Varying a nanobody against the urease accessory protein UreE

The target was UreE from a Nitrospinota bacterium, possibly just one domain of it: MMIVVEEIRGKLSGNETRRVERVSLGWEDRLRSRQRVKSDCGTEIGIALPTGGVLREGDILFEDEERVVAVFAIDEDVLALHADSGAELARITYQVGNRHAPVSIGEGRVLTPYDSVIEEYFRKKNVRCERTREPFTHDFGAFHSHRH

The starting binder was a 126-residue nanobody: QVQLVESGGGSVQAGGSLRLSCAASGNISSNYLMGWFRQAPGKEREGVAALFSRLGLTYYADSVKGRFTVSLDNAKNTVYLQMNSLKPEDTALYYCAAEKLTGSFRFLSVESYSYWGQGTQVTVSA

Backbone model:
């Protein structure tokens, strides 16, 4: 019988003594309110959140006396765009968004999933670009999901 | 492969403080579970504290809560254990441990960690 998740009732915490099982998801999958997923141990889970519901890292999908099954972000291929000021950060963020690309906005940099065309554009504008592997979350993904 | 080197151990009187350091080779920041363990003579190795920095999660054994603090300095690739209000019962060889999370794990279980340092001795006198 497949576990079905209709709401998120908790977050992984510092009190957890049970075995933690990982459901490892990329950023796009974390925005899907309805999907089938597997934990890294093979546990099958049906996600059936209300429309606009999203998964966040640390969300508990299932728990019993022996284990807690929780959401973890995978490392993804991302482009980091570095900024030396808030004004520059804002301009970079706007330009990425204007291309309809997702963004994650941090201190002194913006992340977007790697795209060589975006990289070339910003390099020509003398923006410091770095291709790296790290977790990604679209800062406006939950907002878009609510509009469906 | 991750290599871990502990330092900062020593002797201190009860009520004193020590800060242990664990220098790591490679980048351990966001993808690793970091742990501090200890082993007193004649006892089994036990979990003291764990850190999963990506989620801002810190975990402490009940015996050290409120007295010990685990932290990470990303720039130095170093994990710290600040030990305050030390008691003679805290006397042990302290180990730093690390694991790149895959599958399942337990935060304070020795079996969840693959990489270990050599240990640093902490001795707390009455």
């Amino acid at each position: 019988m497949m576990i079905v998740v209709e709401e998120i009732r908790g977050k992984l915490s510092g009190n957890e003594t049970r075995r933690v099982e990982r459901v490892s998801l990329g950023w796009e999958d974390r925005l899907r309110s309805r999907q089938r997923v597997k934990s890294d141990c093979g546990t099958e889970i049906g996600i059936a959140l209300p429309t606009g519901g999203v998964l966040r890292e640390g969300d508990i999908l299932f728990e019993d006396e022996e284990r807690v099954v929780a959401v973890f972000a995978i490392d993804e291929d991302v482009l980091a765009l570095h900024a030396d000021s808030g004004a520059e950060l804002a301009r970079i963020t706007y330009q990425v968004g204007n291309r309809h690309a997702p963004v994650s906005i941090g201190e002194g940099r913006v992340l977007t999933p790697y795209d060589s065309v975006i990289e070339e554009y910003f390099r020509k504008k003398n923006v410091r670009c770095e291709r790296t592997r790290e977790p990604f979350t679209h800062d406006f993904g939950a907002f878009h999901s609510h509009r469906h | 492969q991750v290599q871990l080197v502990e330092s900062g151990g020593g002797s201190v009187q009860a009520g004193g403080s020590l800060r242990l350091s664990c220098a790591a080779s490679g980048n351990i920041s966001s993808n690793y579970l970091m742990g501090w363990f200890r082993q007193a003579p004649g006892k089994e190795r036990e979990g003291v504290a764990a850190l999963f920095s990506r989620l801002g999660l810190t975990y402490y054994a009940d015996s050290v809560k409120g007295r010990f603090t685990v932290s990470l300095d990303n720039a130095k690739n170093t994990v710290y254990l600040q030990m305050n209000s030390l008691k003679p019962e805290d006397t042990a060889l302290y180990y730093c441990a690390a694991e790149k999370l895959t599958g399942s794990f337990r935060f304070l279980s020795v079996e969840s960690y693959s990489y270990w340092g050599q240990g640093t001795q902490v001795t707390v006198s009455a």

The site combined target strands, carrying Arg19 to Arg22, Phe72 and Ala73, with loops that included Leu12 to Arg18, Asp40, Cys41, Glu57, Asp75 and Pro135. The nanobody approached it mainly through two binding loops, CDR2 and CDR3. I'll number each chain sequentially, without an antibody scheme, and call the best design at any moment the incumbent. Every structure I describe, and every gain, loss or tie, was a computational estimate, not a measurement.

1. We began with Asn31Tyr and Ser104Phe, and the predicted consequence was greatly weakened binding. In the binder, Asn31 had only grazed target Asp75, while Ser104 lay against target Arg19 and Glu21. The variant could not be placed reliably on the target. An aromatic ring may have been too bulky at either position.

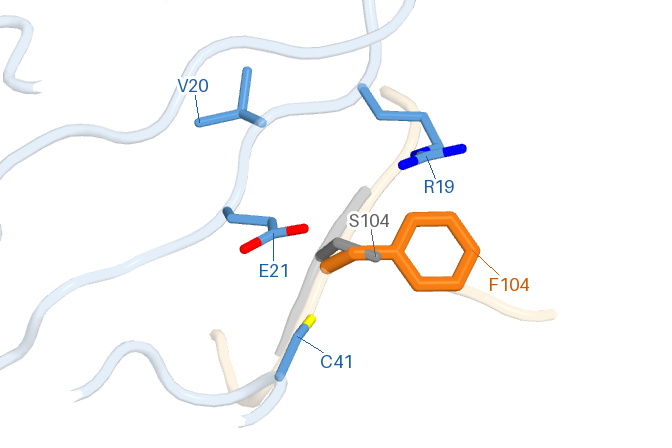
Ser104Phe near target Arg19, Val20, Glu21 and Cys41, with the old side chain gray, the new one orange and target residues blue. Each close-up shows one of several predicted models, with close polar atoms joined by dashes; the discussion ignores those that don't recur across predictions.

2. Arg54Lys, Tyr59Phe, Ser104Gln and Phe105Val versus the incumbent: a large predicted advantage to the incumbent. Binder Arg54 had formed salt bridges with target Glu57 and Asp75 and hydrogen-bonded to the backbone of target Ala73. Binder Phe105 had rested on target Val20, Arg22 and Phe72. No dependable complex emerged, perhaps because lysine lacks arginine's spread of hydrogen-bond donors and valine lacks phenylalanine's reach.

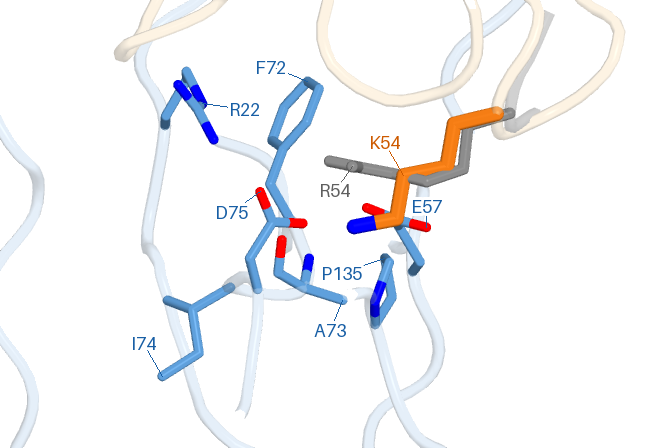
Arg54Lys, overlaid on the earlier pose, near target Arg22, Glu57, Ala73 and Asp75.

3. Next came Tyr59Phe, Ser104Asp and Phe107His, which I'd call a heavy loser for predicted binding. Binder Tyr59 had leaned on target Gly14, and binder Phe107 had brushed target Ser13, Glu16 and Val20. The new arrangement was uncertain. Aspartate at 104 might have been repelled by target Glu21, though I couldn't separate that from the other substitutions.

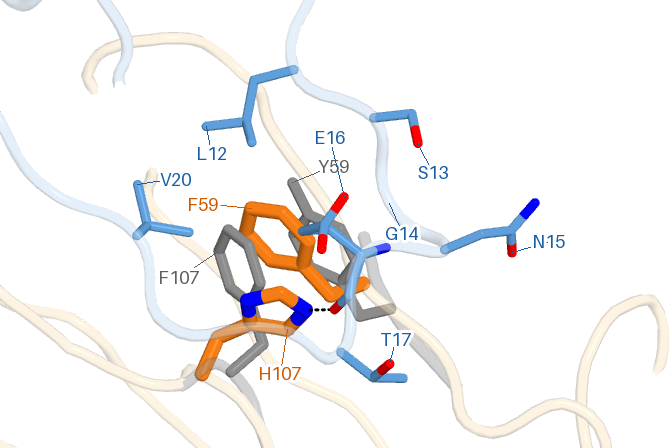
Tyr59Phe and Phe107His beside the target stretch from Leu12 to Thr17, and Val20.

4. The binder with Leu57Val, Thr102Gly, Phe105Lys and Arg106Asn was predicted to underperform the incumbent by far. Binder Leu57 had touched target Leu12, and binder Arg106 had lain along target Arg18 and Arg19 while hydrogen-bonding to the Thr17 backbone. No trustworthy pose remained. Lysine at 105 plausibly hurt, exchanging a hydrophobic ring for a positive charge near target Arg22.

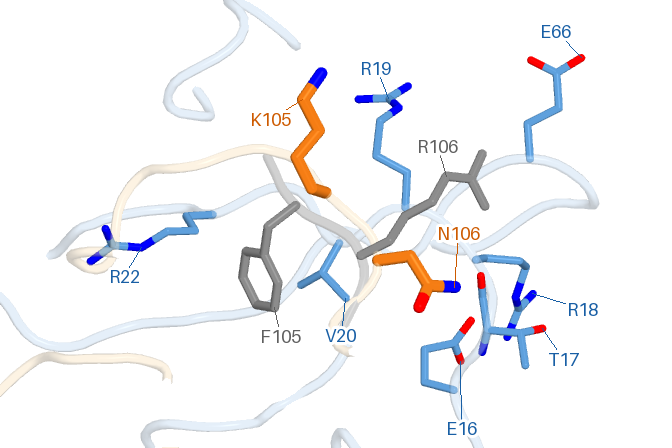
Phe105Lys and Arg106Asn, overlaid on the earlier pose, near target Glu16 to Val20, Arg22 and Glu66.

5. With Leu55Gln, Tyr59Arg, Leu101Tyr and Gly103Leu, the modelled association seemed to deteriorate sharply. Binder Leu55 had contacted target Glu57, binder Leu101 had held target Arg22 through packing and a backbone hydrogen bond, and binder Gly103 had skimmed the surface around target Val20 and Asp40. The variant's position was unresolved. Possibly that glycine left no room for a side chain.

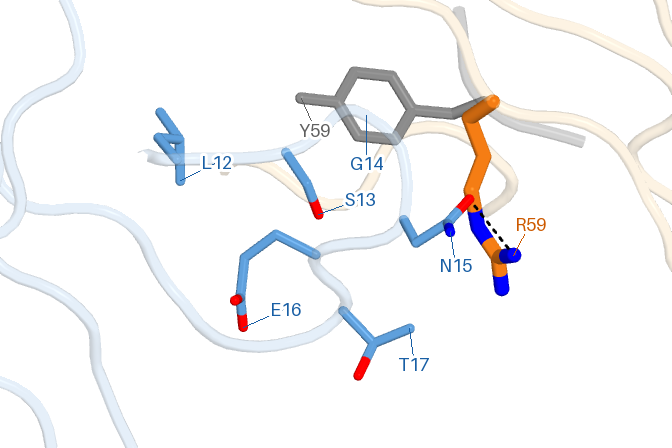
Tyr59Arg beside the target loop from Leu12 to Thr17.

6. With Ser30Asn and Ser104Pro, the prediction was that the binder might well bind more avidly. Binder position 30 had no persistent contact either way. Pro104 retained serine's contacts with target Arg19 and Glu21 and added target Asp40 and Cys41, although binder Arg54 lost its salt bridge to target Asp75. I suspect the compact ring filled space and stiffened CDR3, but proline was never tested alone. This variant became the incumbent.

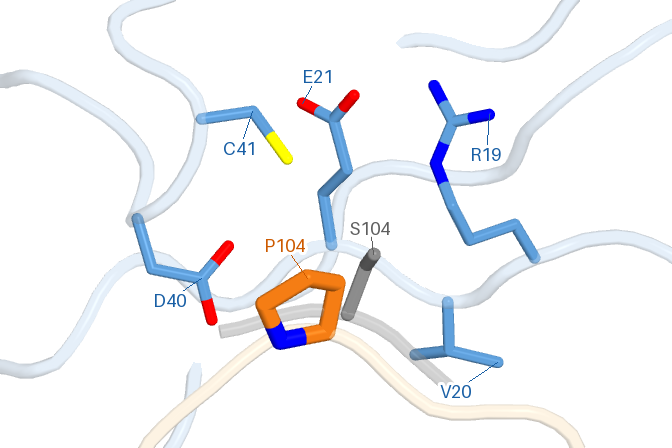
Ser104Pro among target Arg19, Val20, Glu21, Asp40 and Cys41.

7. The computed consequence of Asn31Ser, Met34Leu, Ser53Pro and Glu99Val was strengthened binding. In the incumbent, Asn31 had hydrogen-bonded to target Asp75 and touched target Pro135; serine kept only the hydrogen bond. Binder Arg54 gained packing against target Glu57. The other substituted positions made no lasting target contact, so any contribution was presumably indirect, perhaps through loop shape. All four substitutions were carried forward.

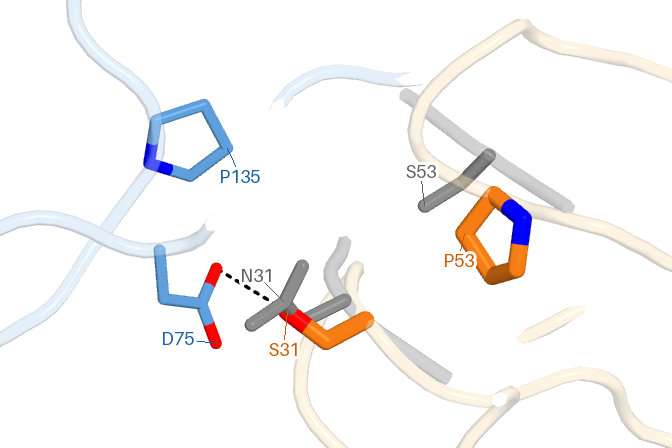
Asn31Ser and Ser53Pro with target Asp75 and Pro135.

8. Phe52Leu and Ser112Thr versus the incumbent came out as a predicted tie. Binder Leu52 met target Phe72 as phenylalanine had, suggesting that aromaticity was dispensable there, and position 112 stayed off the interface. Binder Leu55 also reached target Phe72, but binder Arg54 lost touch with target Pro135, and binder Lys100 lost a salt bridge to target Asp75. The incumbent stayed.

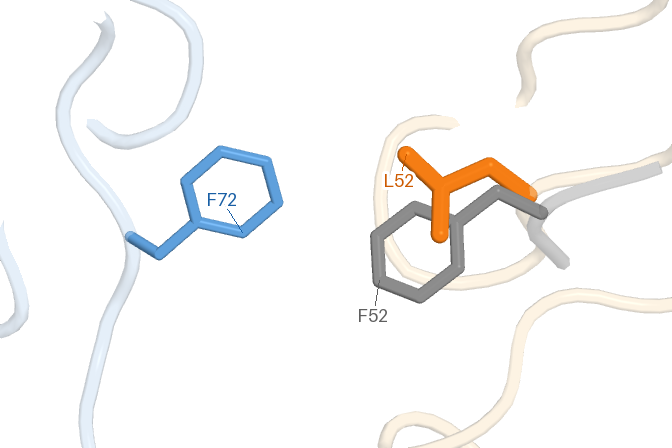
Phe52Leu against target Phe72.

9. I'd call Arg54Ala with Pro104Asn a major loser for predicted binding. Binder Arg54 had engaged target Glu57, Ala73 and Pro135, and binder Pro104 had nestled against target Arg19, Asp40 and Cys41. No reliable complex was found. Alanine cannot form a salt bridge and asparagine lacks proline's rigidity, so both loops may have lost their footing.

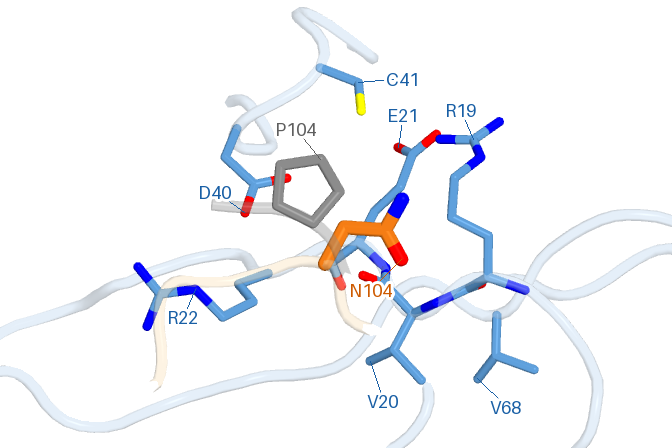
Pro104Asn, overlaid on the earlier pose, near target Arg19 to Arg22, Asp40 and Cys41.

10. The binder with Ser31Asp, Leu55Asn and Leu57Phe fell far short of the incumbent in predicted binding. Binder Asp31 lost serine's hydrogen bond to target Asp75, plausibly through charge repulsion, and only grazed target Arg22. Binder Phe57 gave up leucine's contacts with target Leu12 and Ser13, merely brushing Gly58. The Lys100 salt bridge and Pro104's contact with target Asp40 also went. A new hydrogen bond from binder Asn55 to target Glu57 evidently did not compensate.

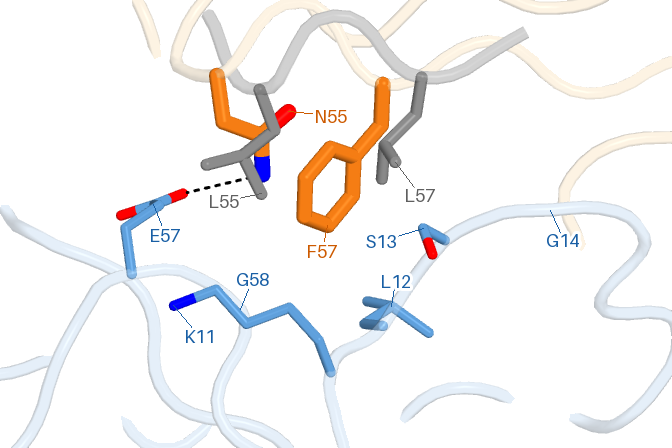
Leu57Phe and Leu55Asn near target Lys11 to Gly14, Glu57 and Gly58.

11. With Thr58Ala, Gly103His and Phe105Ile, the computed association seemed to worsen greatly. Binder Thr58 had hardly met target Gly14, but the backbones of binder Gly103 and Phe105 had hydrogen-bonded to target Arg22 and Val20, respectively. The variant had no convincing placement. Histidine's bulk or isoleucine's branching could have disturbed that close approach.

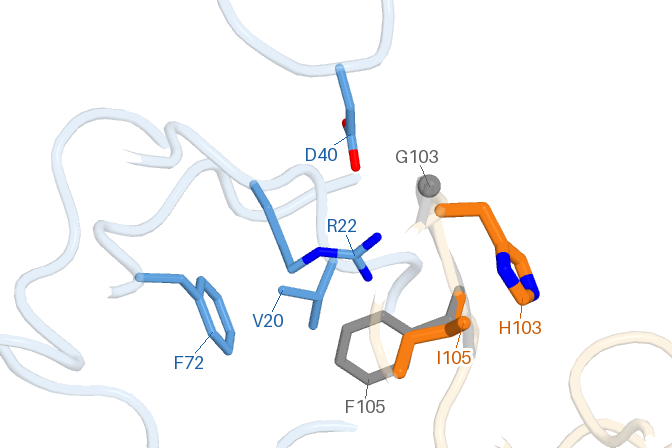
Phe105Ile and Gly103His with target Val20, Arg22, Asp40 and Phe72.

12. With Phe52Leu, Phe107Ala and Ser112Thr, the modelled binder looked likely to bind more avidly. Variant 8 had tied using the same substitutions without Phe107Ala, so alanine appeared to make the difference. The contacts didn't explain why. Binder Leu52 and Leu55 again met target Phe72, but Ala107 lost phenylalanine's contact with target Glu16. Also gone were the Lys100 salt bridge, Leu101's packing against target Arg22 and Arg106's hydrogen bond to target Thr17. Perhaps removing the ring let CDR3 settle more comfortably. This became the incumbent.

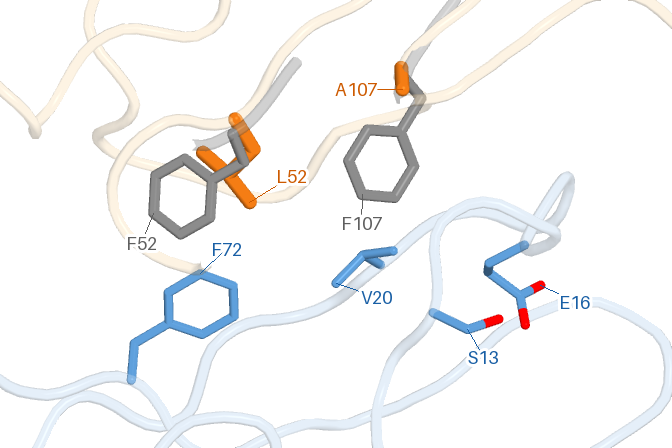
Phe107Ala and Phe52Leu with target Ser13, Glu16, Val20 and Phe72.

13. The expected consequence of Thr58Gly, Phe105Leu and Arg106Ile was much weaker binding. Binder Leu105 kept the backbone hydrogen bond and packing with target Val20, but no longer reached target Arg22 or Phe72. Binder Ile106 retained target Arg19 and lost Arg18, while binder Pro104 lost target Glu21. Position 58 still only skimmed target Gly14, and binder Leu55 picked up target Gly58. I inferred that backbone pairing needed the larger side chains' support.

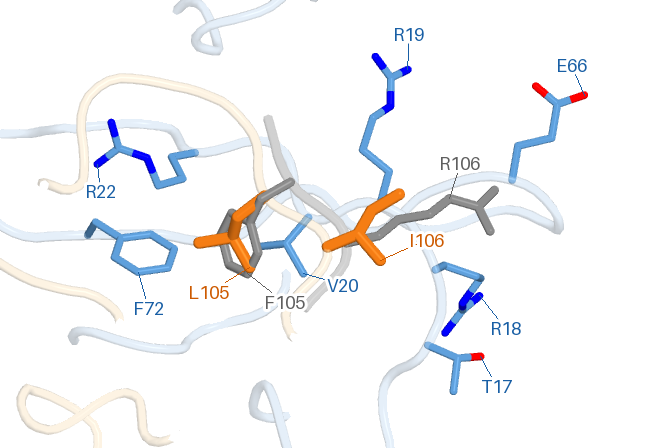
Phe105Leu and Arg106Ile with target Thr17 to Val20, Arg22 and Phe72.

14. Thr58Met, Leu101Phe and Phe105Tyr versus the incumbent: the prediction strongly favored the incumbent. Binder Leu101 had offered its backbone to target Arg22, with Phe105 seated nearby among target Val20, Arg22 and Phe72. The variant yielded no credible pose. Tyrosine's hydroxyl may not have fitted there, though either of the other enlargements could have been responsible.

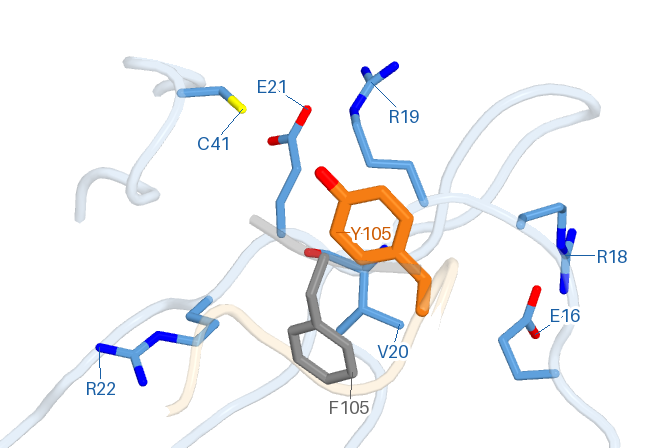
Phe105Tyr, overlaid on the earlier pose, near target Arg18 to Arg22 and Cys41.

15. I'd call Leu55Glu, Tyr59Pro and Pro104Ile a loser for predicted binding, by a wide margin. Binder Leu55 had spanned target Glu57 and Phe72, so glutamate would have brought like charges together. Proline at 59 removed the ring beside target Gly14, and isoleucine at 104 removed a backbone constraint. Any of these might explain why no stable placement appeared.

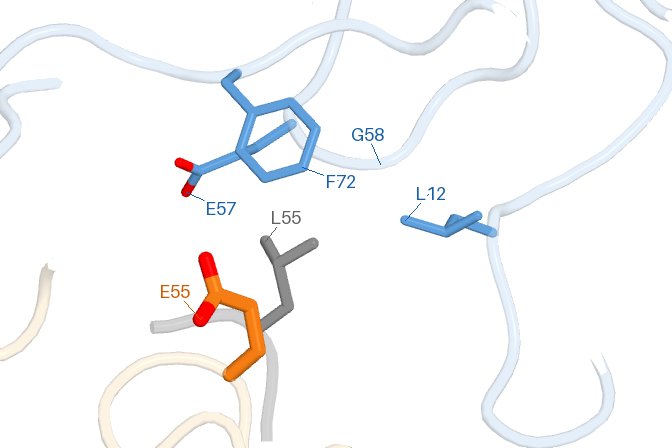
Leu55Glu, overlaid on the earlier pose, near target Leu12, Glu57, Gly58 and Phe72.

16. The binder with Leu52Ile, Leu55Gly and Thr58Asn was predicted to trail the incumbent badly. Both binder leucines had rested on target Phe72, whereas Thr58 was peripheral. The complex could not be modelled with confidence. Deleting one side chain and reshaping the other probably eroded that hydrophobic patch.

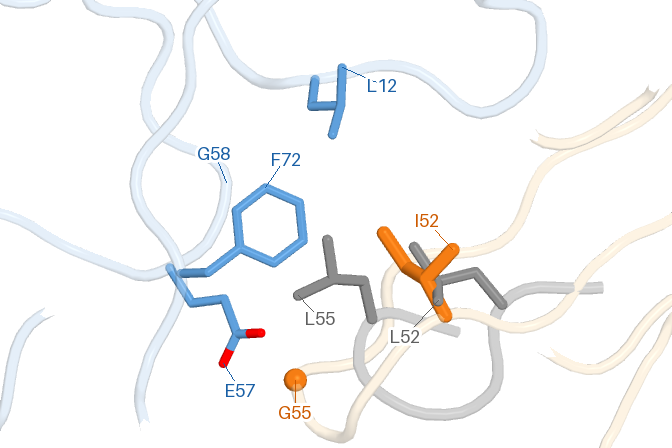
Leu55Gly and Leu52Ile with target Leu12, Glu57, Gly58 and Phe72.

The overall best was therefore variant 12: QVQLVESGGGSVQAGGSLRLSCAASGNISNSYLLGWFRQAPGKEREGVAALLPRLGLTYYADSVKGRFTVSLDNAKNTVYLQMNSLKPEDTALYYCAAVKLTGPFRALSVETYSYWGQGTQVTVSA

It carried Ser30Asn, Asn31Ser, Met34Leu, Phe52Leu, Ser53Pro, Glu99Val, Ser104Pro, Phe107Ala and Ser112Thr. Its predicted binding was far better than the starting design's, and its modelled interface was confident, with binder Arg54 again bridging to target Asp75 as well as Glu57.

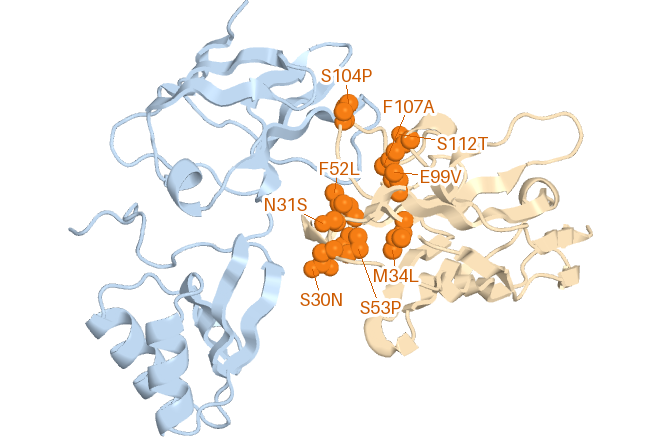
The final complex, with the target pale blue, the binder pale orange and side chains differing from the start as orange spheres.

So what did this target want? In the binder's CDR3, the predictions favored phenylalanine at 105, pairing its backbone with target Val20 and reaching Arg22 and Phe72. They favored compact proline at 104 against target Asp40 and Cys41, long arginine at 106 along target Arg18 and Arg19, and small alanine at 107. Binder Leu101 supplied a backbone hydrogen bond to target Arg22, with Gly103 retained nearby.

In CDR2, they favored arginine at 54 for target Glu57 and Asp75, leucine or phenylalanine at 52 and leucine at 55 against target Phe72, leucine at 57 against target Leu12, and tyrosine at 59 over target Gly14. In CDR1, a small neutral hydrogen-bond donor at 31 suited target Asp75.

The predictions argued against acidic side chains at binder positions 31, 55 and 104, added bulk at 101 and 103, and replacing Arg54 or Phe105. Those substitutions always came with others, so each warning remained an inference.